User: The target is an anti-sigma factor antagonist from Eubacteriales.

Target sequence: MEEKYQLKEGCLTIQMPKELDHHEAGRLKMEADFLIGAYHVRRLVFDFRETEFMDSSGIGVIIGRCKSMGFSGGEVAATNMNERVKKIFMVSGLQKLIRVDTV

Starting minibinder sequence: MSFKSILKSILEEVAKEYGVEVLDVKLQRFFSDEDVEDEFEPEDIPPELIFFFIGDVKINGKPIGLYFMTTVKDIGEFREEVKEMIELFSQ

Folding the sequences together gives this model.
Amino acid sequence: MEEKYQLKEGCLTIQMPKELDHHEAGRLKMEADFLIGAYHVRRLVFDFRETEFMDSSGIGVIIGRCKSMGFSGGEVAATNMNERVKKIFMVSGLQKLIRVDTV
Amino acid sequence: MSFKSILKSILEEVAKEYGVEVLDVKLQRFFSDEDVEDEFEPEDIPPELIFFFIGDVKINGKPIGLYFMTTVKDIGEFREEVKEMIELFSQ
Repeated sequence: MEEKYQLKEGCLTIQMPKELDHHEAGRLKMEADFLIGAYHVRRLVFDFRETEFMDSSGIGVIIGRCKSMGFSGGEVAATNMNERVKKIFMVSGLQKLIRVDTV
Repeated sequence: MSFKSILKSILEEVAKEYGVEVLDVKLQRFFSDEDVEDEFEPEDIPPELIFFFIGDVKINGKPIGLYFMTTVKDIGEFREEVKEMIELFSQ
């Protein structure tokens, strides 16, 4: 496990990369799916504090994890988005499924 | 006009305004990877159903997929969402 994953009391927090692109999206998918399955994750938090950009591949990873958590009845949240990332997030409609935590 | 065709037309109209080429579109149910067939009109779709609309476009020579989570209730907002998304990926 790398420092970008924190597990506490059924809550998995993922520290999203600086640029959430195709390469990072693929790695994150594999690692997150493993952790969600192995540790009975009930709440997933995407932490965007270091994220400056995300593309369509990044949006796809977020959506896929929402589908995974939806099957288990788990909750999904996003936090610490900068203005550009938040705009991409909101315009793509992700807030319909993901709670946006304010600071 | 089908739900998919309405969304496709909006994407194509906005893309034209921005000089962006549309390569392909897909509409999928949220819990399925199957494409939604081009036969369902918005009036016939339960308003609570969530869809992915995926517009494969070319911006500044680079192929980019634009993802939108949408429902039939969100059609009125879709044009502005497409404009904002294209602007965000044009920078």

Expert: All structures and effects discussed here are computed predictions about the interface, not measurements.

User: What do the binder mutations p.Met69Trp and p.Asp74Trp do?

Expert: Their predicted effect is negative. In the parent, Met69 on strand 3 packs against target Gly93 and Leu97 and shares a backbone hydrogen bond with target Ser92, while loop residue Asp74 forms a salt bridge with target Lys96. The variant cannot be placed confidently on the target. Added bulk or the lost charge could be responsible.

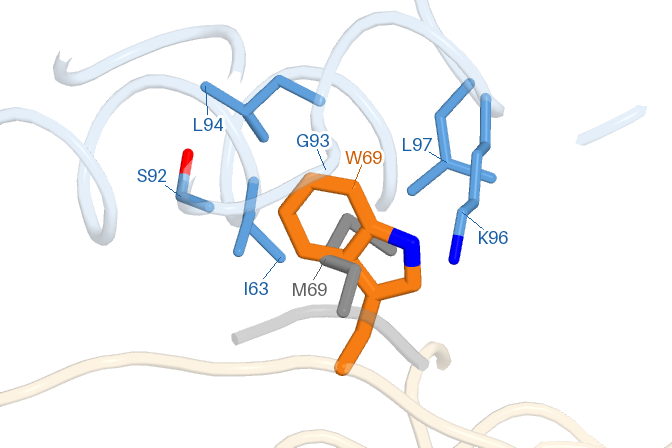
Binder p.Met69Trp, with the old side chain gray, the new one orange, and target residues including Ser92, Gly93 and Leu97 blue. The close-ups each come from a single predicted structure, whose polar contacts are dashed; some don't hold up in repeat predictions, and the text doesn't count them.

User: What about p.Glu81Gln, p.Met85Glu and p.Gln91Tyr?

Expert: This set is predicted to destabilize the complex. Binder Glu81 and Gln91 only graze the target, but Met85 on helix 2 rests against target Val91 and Ser92. Putting a charge against that valine is a plausible cost, though no reliable arrangement emerges to show it.

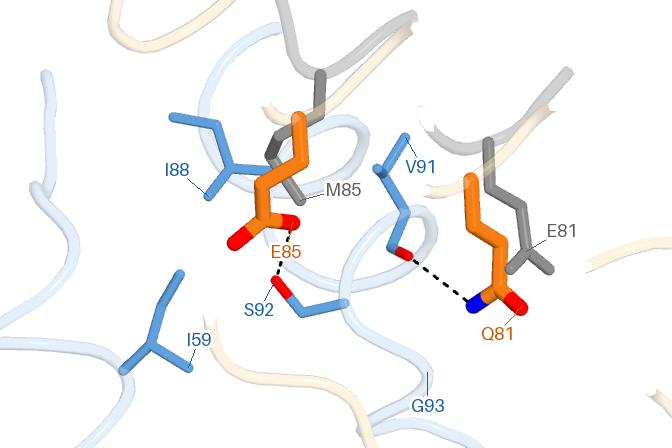
Binder p.Met85Glu and p.Glu81Gln with target Ile59, Ile88, Val91 and Ser92.

User: And p.Phe30Asp, p.Met69Tyr and p.Glu84Ala?

Expert: The predicted effect is negative. The parent's loop residue Phe30 lies against target Ile63, Cys66, Lys67 and Leu97, a largely nonpolar patch that probably suits aspartate poorly. Tyrosine also enlarges binder position 69, and alanine shortens a side chain touching target Val91. The new contacts are uncertain, and the blame cannot be divided.

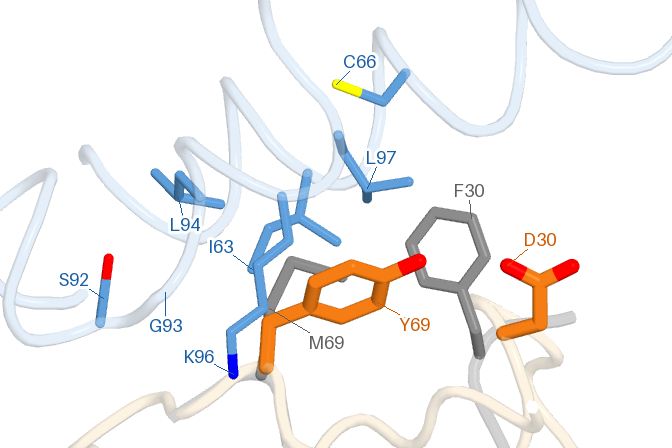
Binder p.Met69Tyr and p.Phe30Asp with target Ile63, Cys66, Gly93 and Leu97.

User: How do p.Asp33Tyr, p.Met85Tyr and p.Phe89Val fare?

Expert: They are predicted to destabilize the complex. Binder Asp33 gives up the charge that pairs with target Lys67, position 85 grows beside target Val91, and position 89 loses the ring that meets target Phe53, Asp55 and Ile88. Any of these could matter, as the variant has no dependable placement.

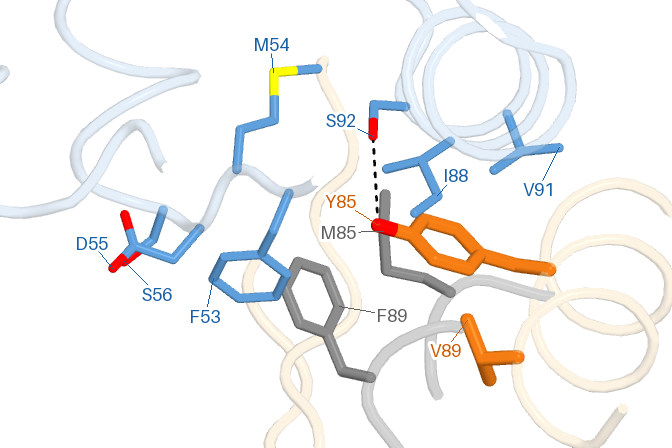
Binder p.Met85Tyr and p.Phe89Val with target Phe53, Asp55, Ile88 and Val91.

User: What does p.Met69Val do alone?

Expert: It is predicted to stabilize the complex greatly, and this variant becomes the parent. Binder Val69 keeps methionine's contacts, adds packing against target Ile63 and Lys96, and makes a backbone hydrogen bond to that lysine. Binder Ile50 also reaches target Leu97. A short, branched side chain suits a strand and may let the surfaces sit closer. The gain comes despite losing the salt bridge from binder Asp33 to target Lys67 and a hydrogen bond from binder Leu88 to target Arg84.

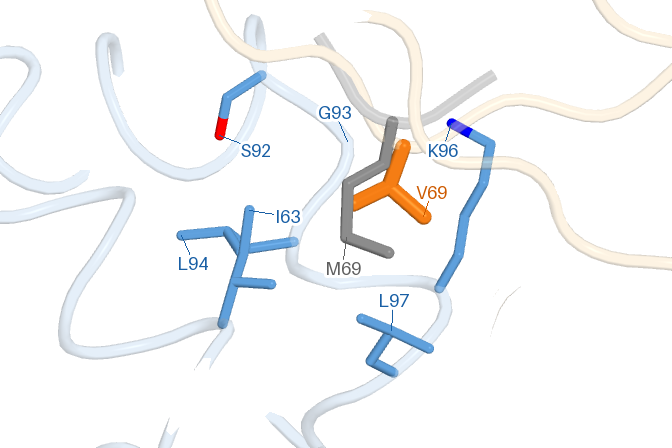
Binder p.Met69Val with target Ile63, Ser92, Gly93, Lys96 and Leu97.

User: What happens with p.Phe31Ala and p.Ile50Val?

Expert: The predicted effect is neutral, so the parent stays. Binder position 31 lets go of target Gly70, but neighboring Phe30 takes up that contact, and Val50 still touches target Leu97. Binder Phe52 also meets that leucine, and the Asp33 salt bridge returns. The ring at 31 appears dispensable here.

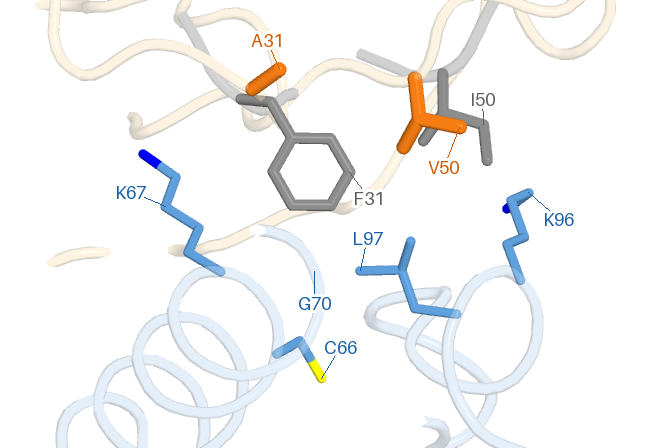
Binder p.Ile50Val and p.Phe31Ala with target Lys67, Gly70 and Leu97.

User: How about p.Tyr67His, p.Val69Tyr and p.Phe89Arg?

Expert: Together they have a strongly negative predicted effect. In the parent, Tyr67 on strand 3 covers target Ser56, Ile59, Gly60 and Ile63, and Phe89 touches target Asp55. Histidine offers less nonpolar surface, arginine replaces a ring with a charge, and the compact Val69 is gone. Disrupted packing seems likely, although the new geometry is unresolved.

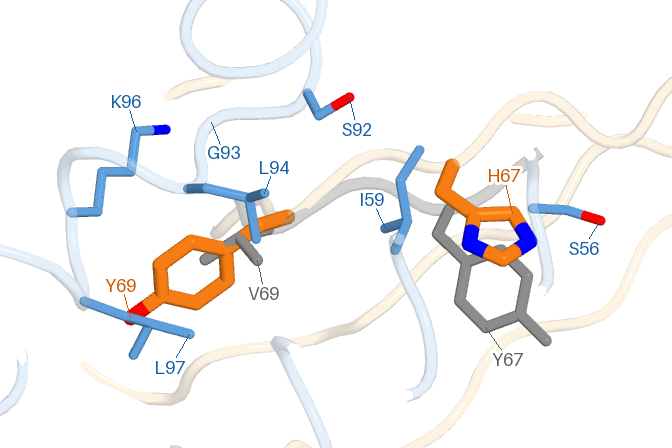
Binder p.Val69Tyr and p.Tyr67His with target Ser56, Ile59, Gly93 and Leu97.

User: And p.Val69Gln, p.Glu81Ile and p.Glu84Ile?

Expert: These are predicted to destabilize the complex severely. Glutamine brings a longer, polar side chain to the site beside target Ile63 and Leu97, while binder Ile84 cannot keep the parent's salt bridge to target Lys87. Both are possible causes, but the modelled complex is too uncertain to tell.

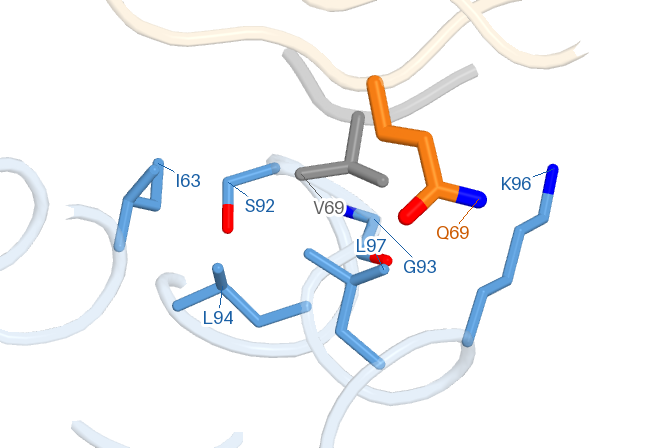
Binder p.Val69Gln with target Ile63, Gly93, Lys96 and Leu97.

User: What is the effect of p.Gln28Asn?

Expert: Predicted stability is essentially unchanged, and the mutation is not kept. Binder Gln28 on strand 1 only brushes target Lys67, and the shorter asparagine makes no lasting contact, so there seems to be little to lose.

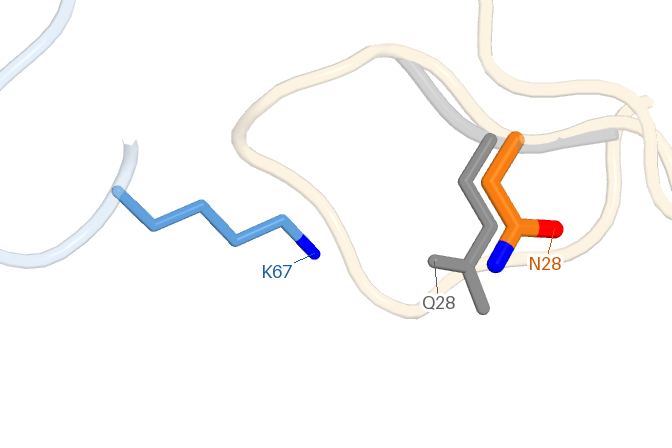
Binder p.Gln28Asn with target Lys67.

User: What about p.Glu84Lys, p.Met85Gln and p.Phe89Arg?

Expert: The predicted effect is strongly negative. All three sit on binder helix 2. Lys84 reverses the charge that pairs with target Lys87, Gln85 puts a polar group where methionine meets target Val91, and Arg89 removes the ring beside target Asp55. With no trustworthy placement, repulsion and lost packing remain inferences.

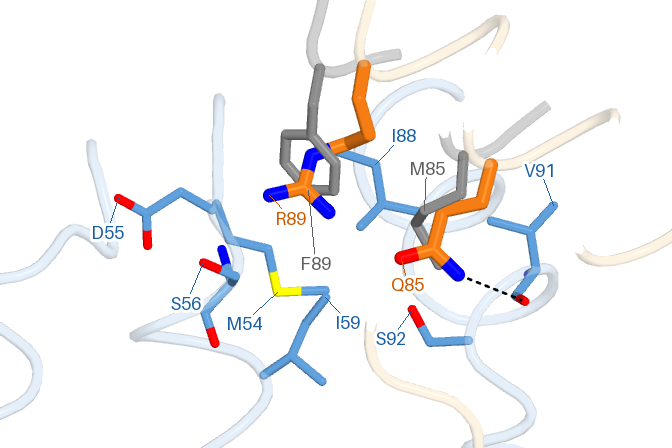
Binder p.Phe89Arg and p.Met85Gln with target Asp55, Ile59, Val91 and Ser92.

User: How does p.Val69Tyr fare with p.Glu81Leu?

Expert: The pair is predicted to destabilize the complex. Binder Tyr69 retains the backbone bond to target Ser92 and the packing against Gly93 and Leu97, but loses valine's contacts with target Ile63 and Lys96. Binder Ile50 also leaves target Leu97. Leu81 packs against target Val91, which glutamate hardly reaches, and the binder's Asp33 salt bridge returns, apparently without making up the loss.

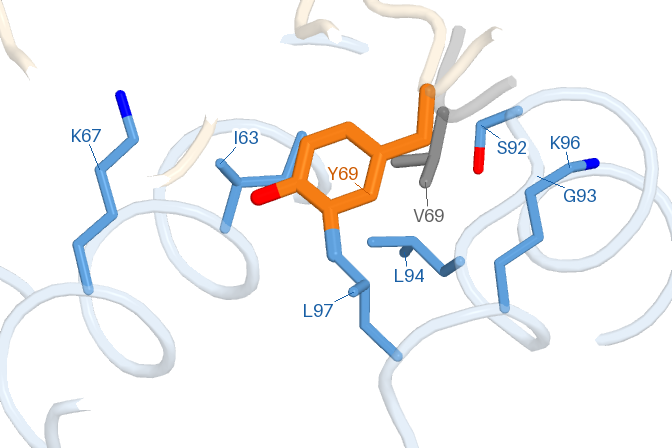
Binder p.Val69Tyr with target Ile63, Lys67, Ser92, Lys96 and Leu97.

User: And p.Val69Tyr by itself?

Expert: Its predicted effect is strongly negative. The parent's close fit against target Ile63, Gly93, Lys96 and Leu97 gives way to a complex with no convincing arrangement, suggesting that the ring is too large for this site. Comparison with the previous variant implies that binder Leu81 softens the damage.

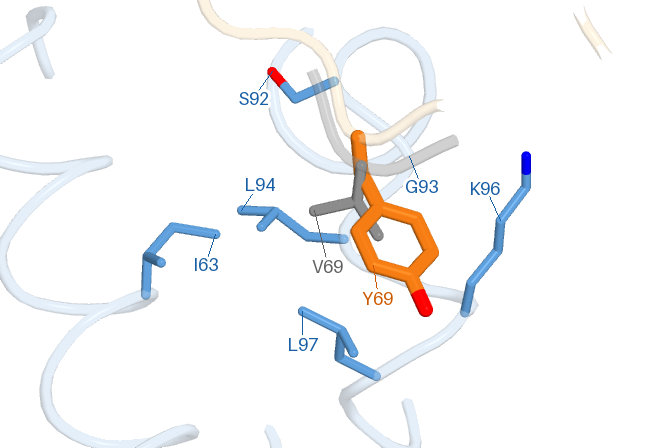
Binder p.Val69Tyr with target Ile63, Gly93, Lys96 and Leu97.

User: What do p.Gly65Thr and p.Glu81Arg do?

Expert: They are predicted to stabilize the complex, and both pass into the parent. Where binder Glu81 only skims target Val91, Arg81 hydrogen bonds to the backbone of target Val91 and Ser92, a good role for a long hydrogen bond donor. Thr65 on strand 3 keeps glycine's backbone bond to target Ser56 and may stiffen the strand. Binder Phe89 gains packing against target Ser56 and Ile59, and Asp33 regains its salt bridge, while Val69 loses its hydrogen bond to target Lys96. Neither mutation can be credited alone.

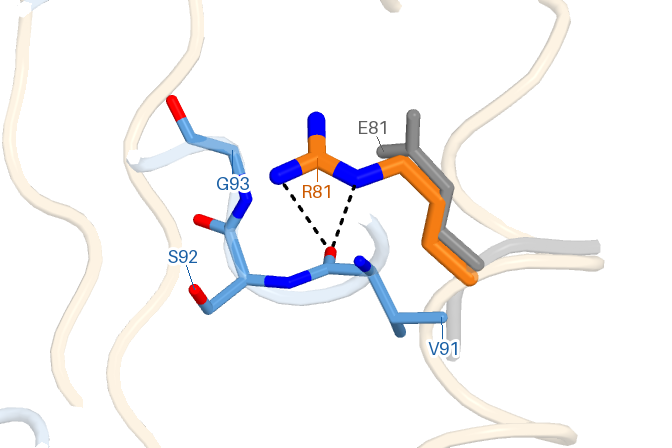
Binder p.Glu81Arg with target Val91, Ser92 and Gly93.

User: How about p.Phe31Asp, p.Phe52Val and p.Phe68Met?

Expert: The predicted effect is positive, making this the new parent. Binder Asp31 gives up packing against target Gly70 and just grazes Phe71. Val52 on strand 2 keeps target Ile63 but loses Lys67 and Leu97, and binder position 68 stays marginal beside target Val91 and Ser92. These contacts do not explain the gain. Less bulk may allow small adjustments elsewhere, since binder Gln28 now hydrogen bonds to target Lys67 and binder Leu88 reaches target Val91.

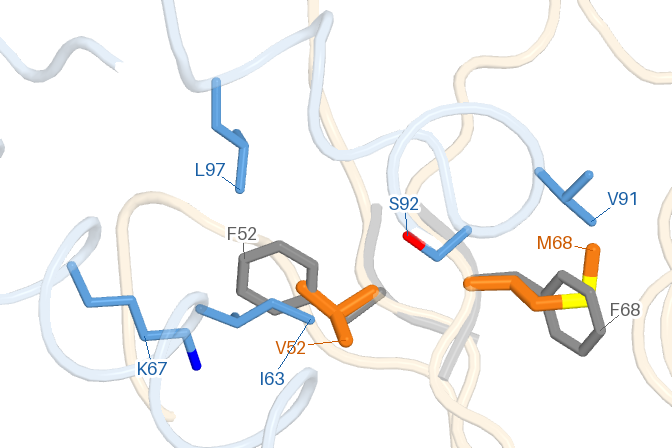
Binder p.Phe52Val and p.Phe68Met with target Ile63, Lys67, Val91, Ser92 and Leu97.

User: What happens with p.Val36Pro, p.Asp74Glu and p.Arg79Lys?

Expert: Little change is predicted, and the parent is retained. Binder positions 36 and 79 have no persistent target contact before or after. Glu74 preserves the salt bridge to target Lys96 and packs against it, as binder Thr71 now does. However, binder Arg81 comes close to that same positive charge, which may offset the extra packing.

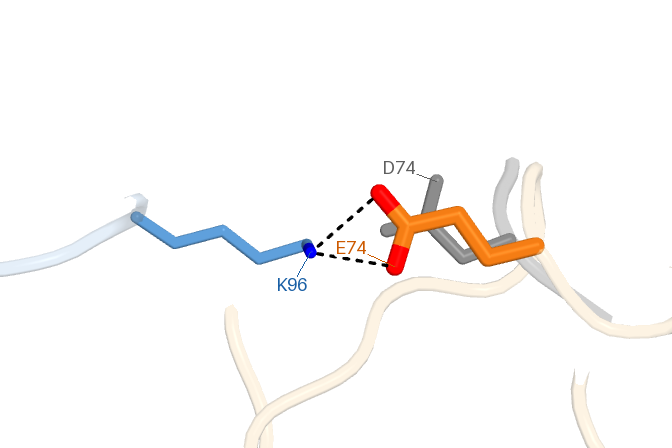
Binder p.Asp74Glu with target Lys96.

User: And p.Met1Pro, p.Glu41Pro and p.Ile50Leu?

Expert: The predicted effect is neutral, so none is carried forward. Both prolines occupy binder loop positions that do not steadily engage the target. Leu50 trades target Leu97 for Lys96, apparently an even exchange.

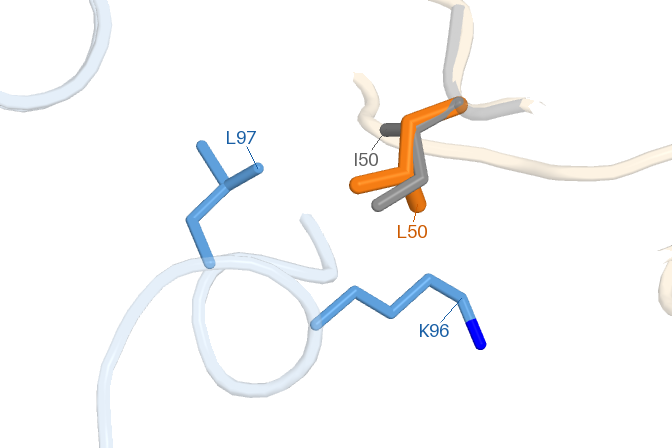
Binder p.Ile50Leu with target Lys96 and Leu97.

User: Which design is best overall, and what does this target want from a binder?

Expert: The best carries p.Phe31Asp, p.Phe52Val, p.Gly65Thr, p.Phe68Met, p.Met69Val and p.Glu81Arg. Its interface is confidently modelled, and the predicted effect relative to the start is strongly positive.

Final sequence: MSFKSILKSILEEVAKEYGVEVLDVKLQRFDSDEDVEDEFEPEDIPPELIFVFIGDVKINGKPITLYMVTTVKDIGEFRERVKEMIELFSQ

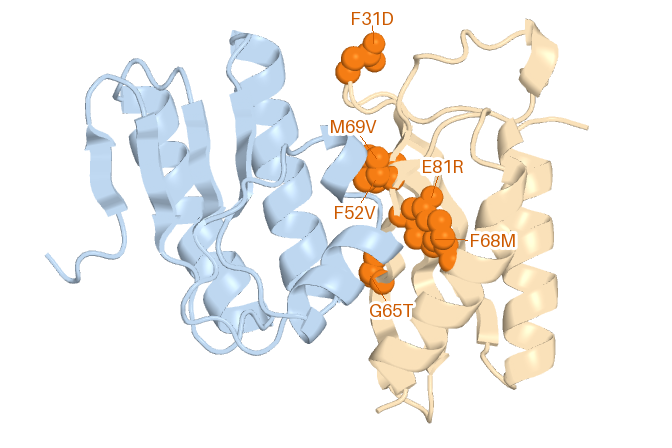
The whole final complex, with the target pale blue, the binder pale orange and side chains that differ from the start as orange spheres.

The predictions favor a closely fitted nonpolar center. The clearest preference is for compact valine at binder position 69, against target Ile63, Gly93, Lys96 and Leu97, with its backbone bonded to target Ser92. Around it, the best design keeps aromatic Phe30, Tyr67 and Phe89, which together cover target Phe53, Ile59, Ile63 and Leu97, while binder Met85 and Leu88 meet target Val91. Support for these is less direct, because none is changed alone.

At the edges, the favored design offers polar partners: binder Gln28 and Asp33 for target Lys67, an acid at binder position 74 for target Lys96, and binder Arg81 for the backbone of target Val91 and Ser92. Binder positions 31, 50 and 52 appear to tolerate smaller side chains.

The predictions disfavor a bulky ring at binder position 69. They also disfavor combinations that put polar or charged residues at binder positions 30, 67, 69, 85 or 89, or that remove the acid at 84.